# A nanobody against ribosomal protein S9, one side chain at a time

Let's begin with the starting design, a nanobody modeled against the 30S ribosomal protein S9 from Mycoplasma. It sits across a helical stretch of the target and reaches the loops on either side. Every structure and every effect on binding here is computed by a predictive model, and none is measured.

Here is the target: MTEIRSYSKRKKSRVNVVLTPFSGTEGLEHKMEIYVGNHENRRTITPIDYFNDEYLVPTLFSPFSYLPANHLGQKYLIKAFVKGGGLSSQAKALTLAIARALLKYYPEMKVSLRKANLLTQDSRVKERKKIGKYKARRSPQFTKR

And here is the starting nanobody: EVQLVESGGGLVQPGGSLRLSCAASGFTFYILFMGWFRQAPGQEREFVALIFVIDGTIDYSDSARGRFTISRDNAKNTVYLQMNSLKPEDTGVYFCAALILGRSESGSLSLYWGQGTQVTVSS

Predicted starting complex, target first:
Amino acid sequence: MTEIRSYSKRKKSRVNVVLTPFSGTEGLEHKMEIYVGNHENRRTITPIDYFNDEYLVPTLFSPFSYLPANHLGQKYLIKAFVKGGGLSSQAKALTLAIARALLKYYPEMKVSLRKANLLTQDSRVKERKKIGKYKARRSPQFTKR
Amino acid sequence: EVQLVESGGGLVQPGGSLRLSCAASGFTFYILFMGWFRQAPGQEREFVALIFVIDGTIDYSDSARGRFTISRDNAKNTVYLQMNSLKPEDTGVYFCAALILGRSESGSLSLYWGQGTQVTVSS
Repeated sequence: MTEIRSYSKRKKSRVNVVLTPFSGTEGLEHKMEIYVGNHENRRTITPIDYFNDEYLVPTLFSPFSYLPANHLGQKYLIKAFVKGGGLSSQAKALTLAIARALLKYYPEMKVSLRKANLLTQDSRVKERKKIGKYKARRSPQFTKR
Repeated sequence: EVQLVESGGGLVQPGGSLRLSCAASGFTFYILFMGWFRQAPGQEREFVALIFVIDGTIDYSDSARGRFTISRDNAKNTVYLQMNSLKPEDTGVYFCAALILGRSESGSLSLYWGQGTQVTVSS
């Protein structure tokens, strides 16, 4: 399988994602590498060390939860090239870029990803106006400890 | 070392109920989802139910929807599968699965499996 590239933006944040599937390998894991900086000073850092937010980091991987069941064993190397904006907007842009990349491999994910609001870059997502009920408010359960 | 320990399997008559549990331990950061898959002899492992830890969203296979209920106890890092109205075609080994993000690994996300617990639905 060939690698797939995707791009997204949110506010001032710009994110490019390169998704590389592994074929026929043993119990390997998905792996994400964050690339920050320009060509001369580019550095690689883990999502945990870069975002430093235990609530935010798991949300980056939410698109993988919607893989068809027969593809849950498919592993990917995820290279994320981030620049501009703040960490929150970068995380949202990164999540969107991953969802778009997966959709290129698995068009059948479109309905699920849209229902999860993982395919929209529009900050006008309706939840906050009236709903307020299902929203992702900061929750004590996610801070572990 | 991550461990998933299942329990609650057994022999039950058609129409009966069983409750499976799976306790996760040894992880260093965050469980993204936990769930259940099953495998009958000579068959591929198939999806049954998942619960996403971040927001509590639940997904069921068509065969499980309406009969099985997945739930989670955050304090114990344990997921449960309440199986009602069991049918002979539900027979198989039920595996707990968890997708876990590790803190000490550079952005690693791994799928872990339990050892399996046998469920047999027979007259």

We number residues sequentially along each chain, without an antibody numbering scheme. In the binder's first recognition loop, CDR1, Phe29, Tyr30 and Leu32 cover a patch that includes the target's Ile48, Pro58 and Phe61, while Phe33 meets the target's Leu72. From CDR2, Phe52 rests on the target's Ser65. In CDR3, Arg103 pairs with the target's Glu54, and Gly107 and Leu109 form backbone hydrogen bonds with the target's Met32 and His30, respectively.

Each trial makes a mutation in the running best and is judged against it. Try guessing the outcomes as we go.

## CDR1 and the helix around the target's Pro58

Our first trial is Tyr30→Leu, replacing a binder ring that lies against the target's Pro58 and Phe142. When this mutation is modeled, the complex is destabilized. The binder can't be placed reliably, so we have no new contacts to inspect. Aromatic rings often stack well on proline, and a branched leucine may be a poor substitute for that flat face.

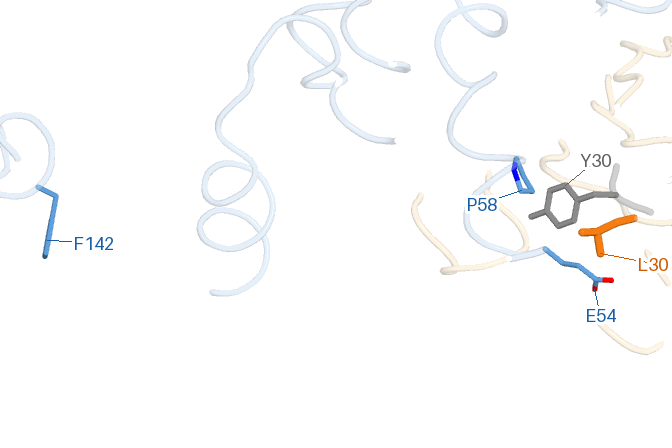
Tyr30→Leu in close-up, with the old side chain in gray, the new one in orange, and the target's Glu54, Pro58 and Phe142 in blue. Here and below, any dashes link polar atoms that lie close in one sampled model; the text counts only contacts that most of the models share.

Trial 2 takes the same tyrosine, with the same contacts, and makes Tyr30→Met. The prediction marks this mutation as affinity-reducing, and again the binder's placement is uncertain. Methionine is flexible and leucine is branched, yet both fall short, which suggests that hydrophobicity alone doesn't replace this ring.

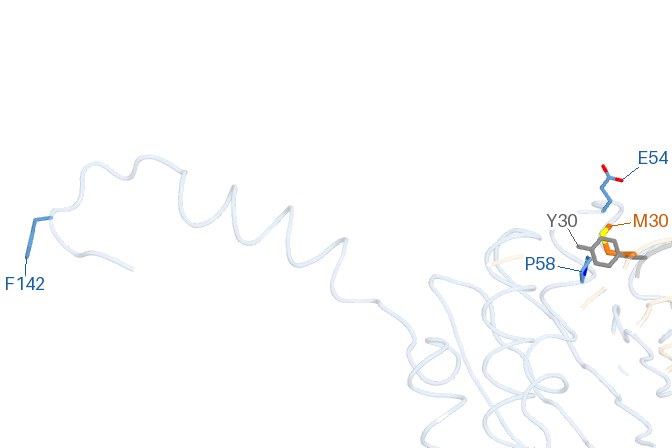
Tyr30→Met, beside the target's Glu54, Pro58 and Phe142.

In trial 3 we have Leu32→Pro, where the binder's leucine nestles against the target's Pro58 and Phe61. Owing to this mutation, the modeled complex weakens, and no dependable arrangement emerges. Proline has less reach and also constrains the backbone, so the cost could come from lost packing, a distorted loop, or both.

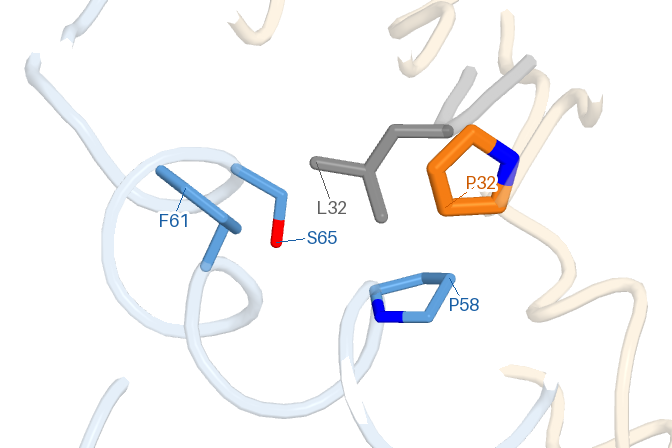
Leu32→Pro, with the target's Pro58, Phe61 and Ser65.

## CDR3 between the target's Lys31 and Glu54

Trial 4 changes the binder by Ser106→Glu. This serine only grazes the target's Lys31, Met32 and Thr46. What follows for predicted binding is no net effect. The binder shifts, and the glutamate brushes the target's Lys31 and Thr46. You might expect a salt bridge with that lysine, but none appears, and we keep the serine.

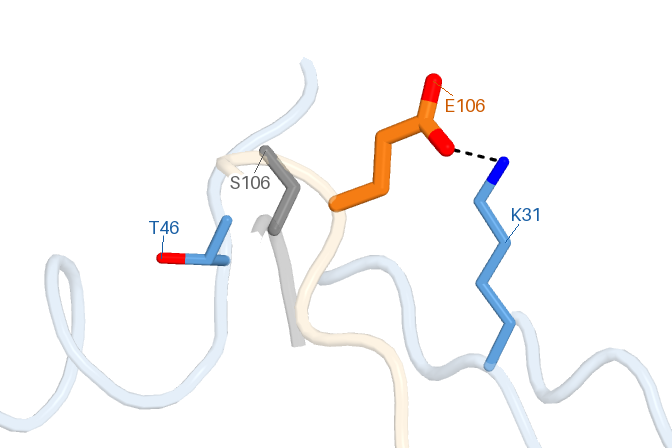
Ser106→Glu, near the target's Lys31 and Thr46.

Trial 5 is Arg103→Leu. The binder's arginine leans on the target's Ile48 and forms a salt bridge with its Glu54. With leucine modeled here, the complex is less stable, and its geometry is unresolved. Leucine can offer a nonpolar surface but no charge, so the missing salt bridge is a likely cause.

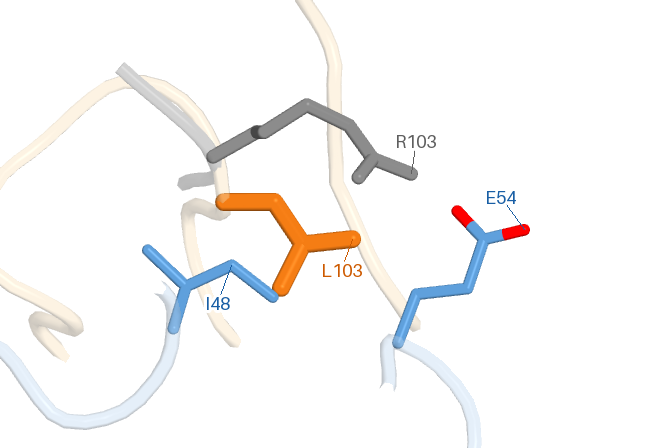
Arg103→Leu, facing the target's Ile48 and Glu54.

For trial 6, the same salt-bridging residue undergoes Arg103→Trp. The computed verdict is reduced affinity, with no trustworthy structure to examine. A large ring does not make up for arginine, just as leucine did not, which fits a need for positive charge on a long, flexible chain. The starting design remains the running best.

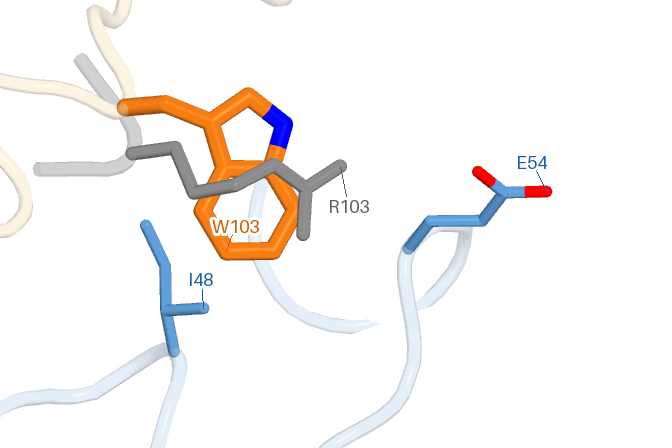
Arg103→Trp, facing the target's Ile48 and Glu54.

## The flank of CDR2 and the contacts of CDR3

Trial 7 brings Thr57→Ser, at a CDR2 residue with no consistent target contact. Owing to this mutation, the predicted complex strengthens. The serine has no consistent contact either, although the binder settles differently on the target. Removing a methyl group may let the loop adjust, but the contacts don't explain the gain. We carry Ser57 forward in the running best.

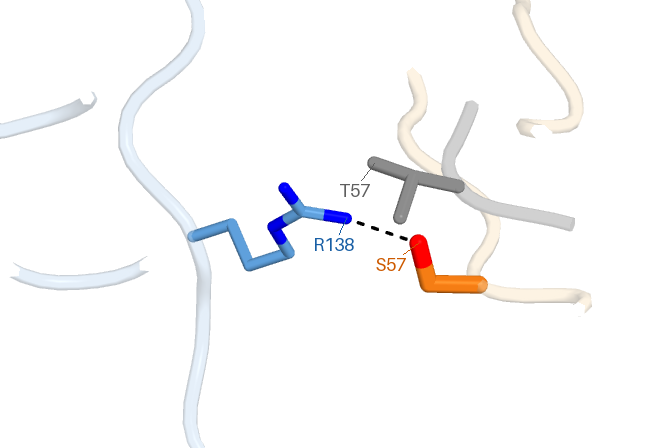
Thr57→Ser, with the target's Arg138.

On this new background, trial 8 repeats Arg103→Leu. The arginine's contact is now its salt bridge with the target's Glu54. What follows for predicted binding is a large impairment, and the binder has no well-defined position. Seeing a penalty on both backgrounds supports the idea that the charge pair matters.

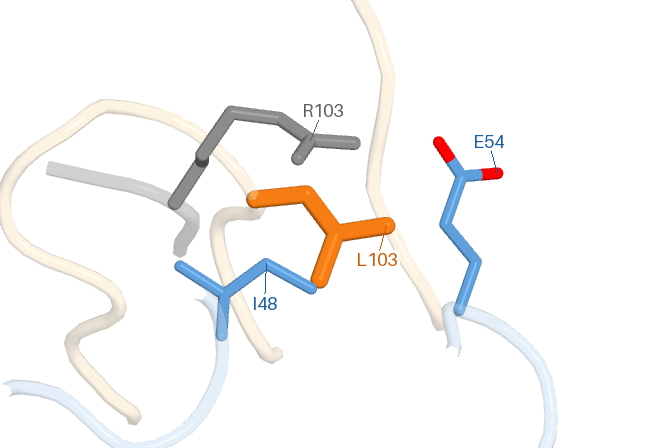
Arg103→Leu, shown with the target's Ile48 and Glu54.

Trial 9 is Leu109→Gln. This CDR3 leucine makes a backbone hydrogen bond with the target's His30, and its side chain fits against the target's His30, Phe61 and Phe64. When glutamine is modeled, the complex is greatly destabilized, and we get no reliable view of its contacts. A polar amide probably pays too much for giving up water among these aromatic rings.

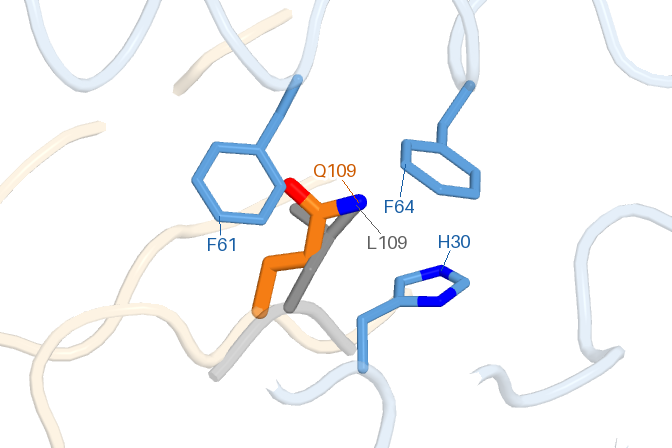
Leu109→Gln, among the target's His30, Phe61 and Phe64.

Back in CDR2, trial 10 makes Ile58→Thr, where the isoleucine has no lasting contact with the target. This one is predicted to reduce affinity. Threonine makes no lasting contact either, but elsewhere the binder's Arg65 comes close to the target's Lys115. Repulsion between those positive charges might contribute, although the link to the mutation is indirect.

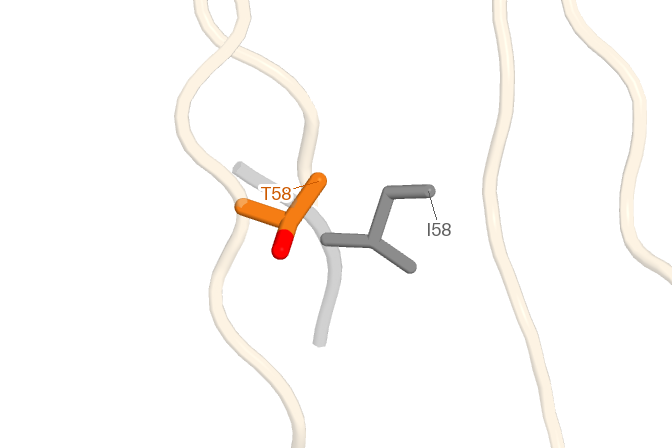
Ile58→Thr, with no target residue near enough to be drawn.

## The surface from the target's Phe61 to Leu72

Trial 11 is Phe33→Leu, in CDR1, where the ring sits against the target's Ser65 and Leu72. With this mutation, the modeled complex strengthens greatly. Leucine keeps those partners, and new contacts appear around it: the binder's Phe47 meets the target's Ala69, the binder's Ile54 meets the target's Ser62, and the binder's Asp55 hydrogen-bonds to the target's Tyr66. A plausible reading is that a smaller hydrophobic side chain lets the neighboring surfaces close together. Leu33 joins Ser57 in the running best.

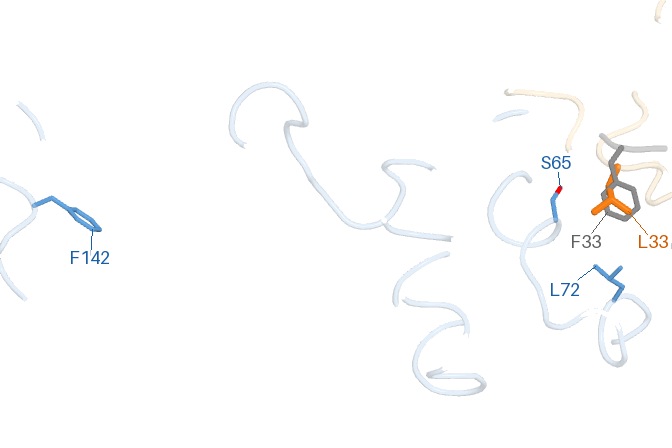
Phe33→Leu, with the target's Ser65, Leu72 and Phe142.

Trial 12 changes the binder by Leu33→Ala, trimming the side chain that now touches the target's Ser65 and Leu72. The result is a steep fall in predicted binding. Alanine just skims the target's Ser65 and no longer reaches its Leu72.

Other contacts rearrange. Some form, such as the binder's Phe37 with the target's Leu72, while the binder's Leu99 and Leu111 leave the target's Phe64 and Gly73, respectively. So size seems to have an optimum here, with phenylalanine too bulky and alanine too small.

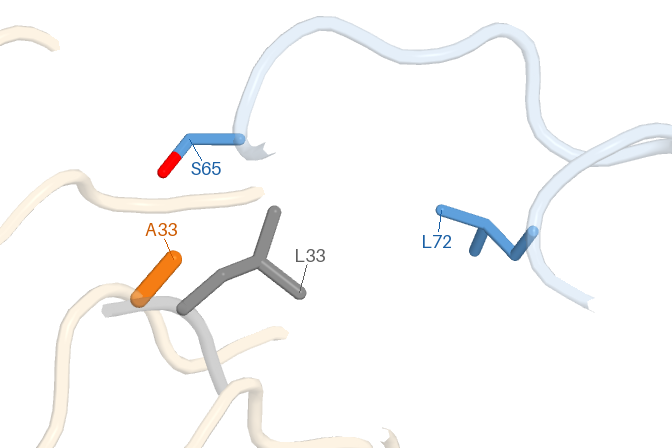
Leu33→Ala, beside the target's Ser65 and Leu72.

In trial 13, Leu109→Val revisits the CDR3 leucine that lies against the target's His30, Phe61 and Phe64. When valine is modeled, the complex is much less stable. Valine still touches the target's His30 and Phe61, but loses Phe64 and the backbone hydrogen bond to His30. The binder's Leu32 also comes away from the target's Pro58. Taken with the glutamine result, this suggests that the site needs both leucine's nonpolar character and its reach.

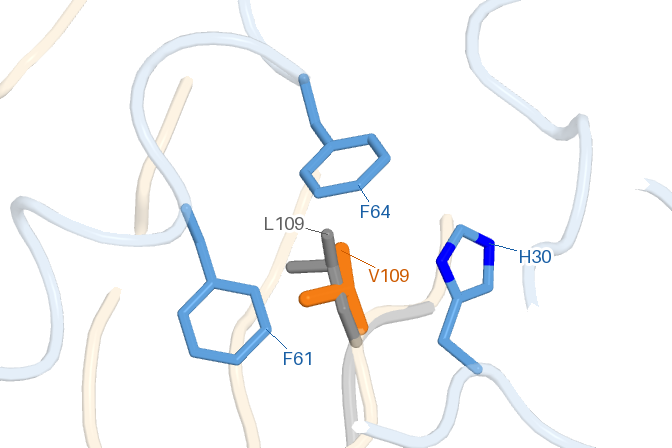
Leu109→Val, among the target's His30, Phe61 and Phe64.

Trial 14 is Leu33→His, again at the binder's contact with the target's Ser65 and Leu72. The prediction labels it strongly affinity-reducing and leaves the binder's placement in doubt. Histidine brings back a rigid ring and adds polarity, and neither seems suited to a spot where a medium-sized aliphatic chain has fared best.

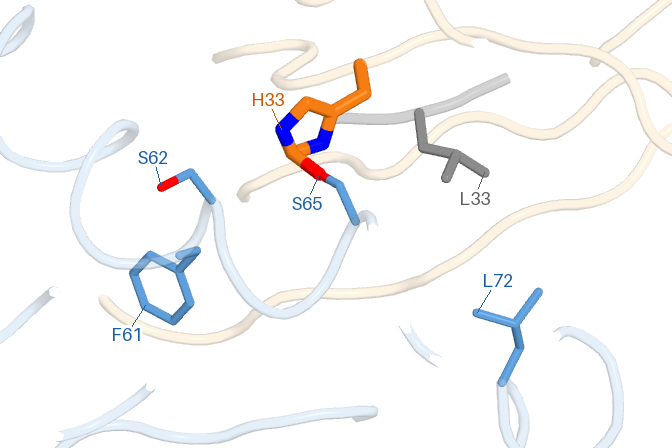
Leu33→His, with the target's Phe61, Ser62, Ser65 and Leu72.

## Around the target's Glu29, Ile48 and Tyr66

Trial 15 makes Ser110→Tyr in CDR3. In the running best, this serine has no persistent contact with the target. Owing to the mutation, the computed complex weakens sharply. Tyrosine makes only glancing contact with the target's Gly27 and Glu29. The binder's Phe37 picks up the target's Leu72, but the binder's Phe29, Leu33 and Leu111 lose the target's Val57, Leu72 and Gly73, respectively. The added bulk may disturb the wider fit while contributing little of its own.

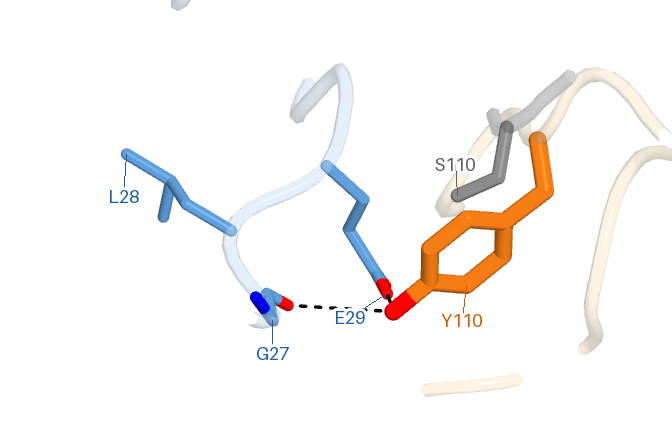
Ser110→Tyr, near the target's Gly27, Leu28 and Glu29.

In trial 16, the binder is changed by Phe29→Asn. This CDR1 ring spans the target's Ile48, Glu54, Val57 and Pro58. What follows is a severe loss of predicted binding, with no clear bound arrangement. A small, polar asparagine probably cannot cover that broad, largely nonpolar patch.

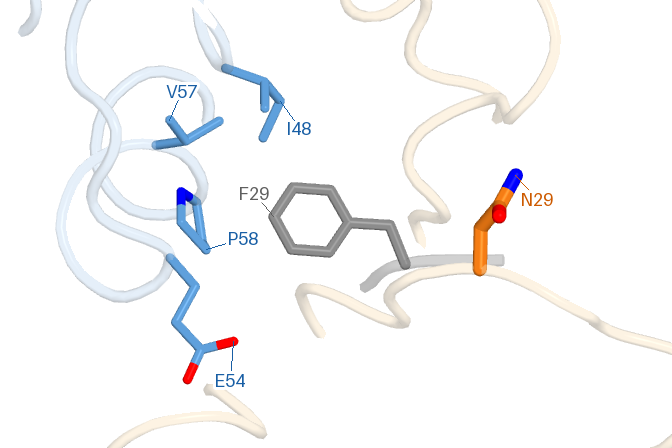
Phe29→Asn, with the target's Ile48, Glu54, Val57 and Pro58.

Trial 17 is Phe52→Arg, in CDR2, where the ring now rests on the target's Ser65 and Tyr66. When arginine is modeled, the complex is stabilized. Arginine keeps that packing and adds a hydrogen bond to the backbone of the target's Ser65. The binder's Ser57 also gains a hydrogen bond to the target's Tyr66. Arginine's long stem likely stands in for the ring, while its tip supplies a donor that phenylalanine lacks. We carry Arg52 forward.

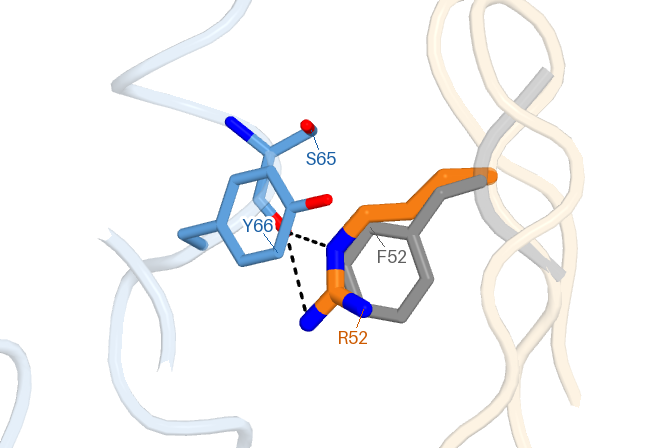
Phe52→Arg, beside the target's Ser65 and Tyr66.

Trial 18 makes Glu105→His in CDR3, where the glutamate sits close to another negative charge, the target's Glu29. The mutation is predicted to be affinity-neutral. Histidine removes that pairing, rests against the target's Thr46 and makes a backbone hydrogen bond with it. These contacts look favorable, so they don't explain the flat result; perhaps water already screens the repulsion. The running best keeps Glu105.

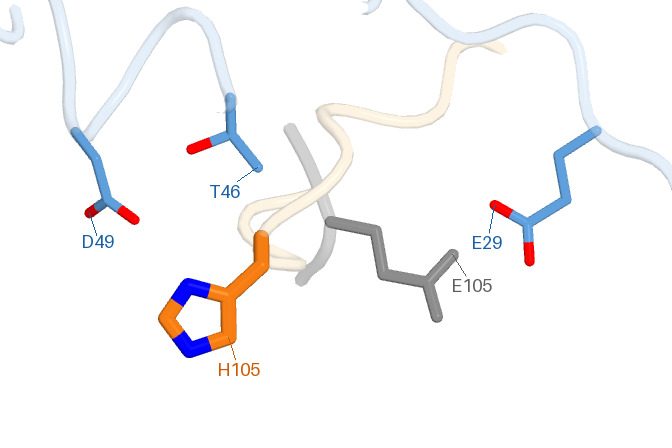
Glu105→His, with the target's Glu29, Thr46 and Asp49.

## The whole interface

The best design overall carries Phe33→Leu, Phe52→Arg and Thr57→Ser. Its predicted binding is far better than that of the start, and its interface is modeled with confidence.

Here is its sequence: EVQLVESGGGLVQPGGSLRLSCAASGFTFYILLMGWFRQAPGQEREFVALIRVIDGSIDYSDSARGRFTISRDNAKNTVYLQMNSLKPEDTGVYFCAALILGRSESGSLSLYWGQGTQVTVSS

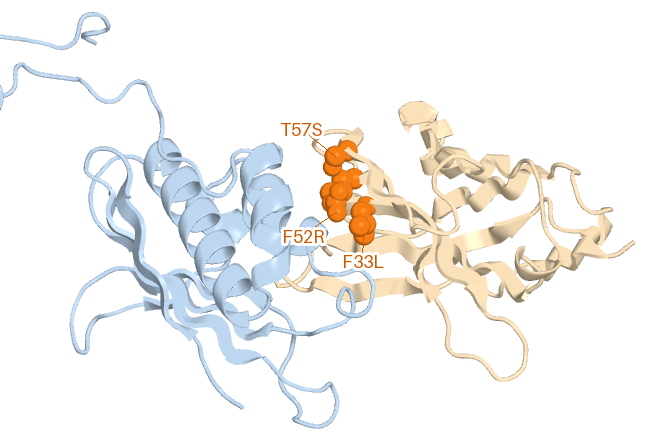
The whole final complex, with the target in pale blue, the binder in pale orange, and the side chains that differ from the start as orange spheres.

So what does this target want from a binder? The predictions favor a well-fitted hydrophobic surface along the target's helical stretch around Pro58, Phe61 and Phe64. On the binder, that means aromatic rings at positions 29 and 30, and leucines at 32, 33 and 109, with Leu109 also holding a backbone hydrogen bond to the target's His30. The binder's Leu99, Leu101 and Leu111 extend this packing, although no trial tests them.

Beside that surface, the predictions favor specific polar partners. The binder's Arg103 pairs with the target's Glu54, and the binder's Arg52 reaches the backbone of the target's Ser65. At binder position 57, serine is preferred to threonine, and in the final design it joins the binder's Asp55 in hydrogen-bonding to the target's Tyr66.

The predictions disfavor polar replacements at binder positions 29, 33 and 109, shortening the leucine at 33 or 109, proline at 32, and hydrophobic substitutes for Arg103. They also caution against treating a residue with no steady contact as free to change, since threonine at 58 and tyrosine at 110 both reduce predicted binding.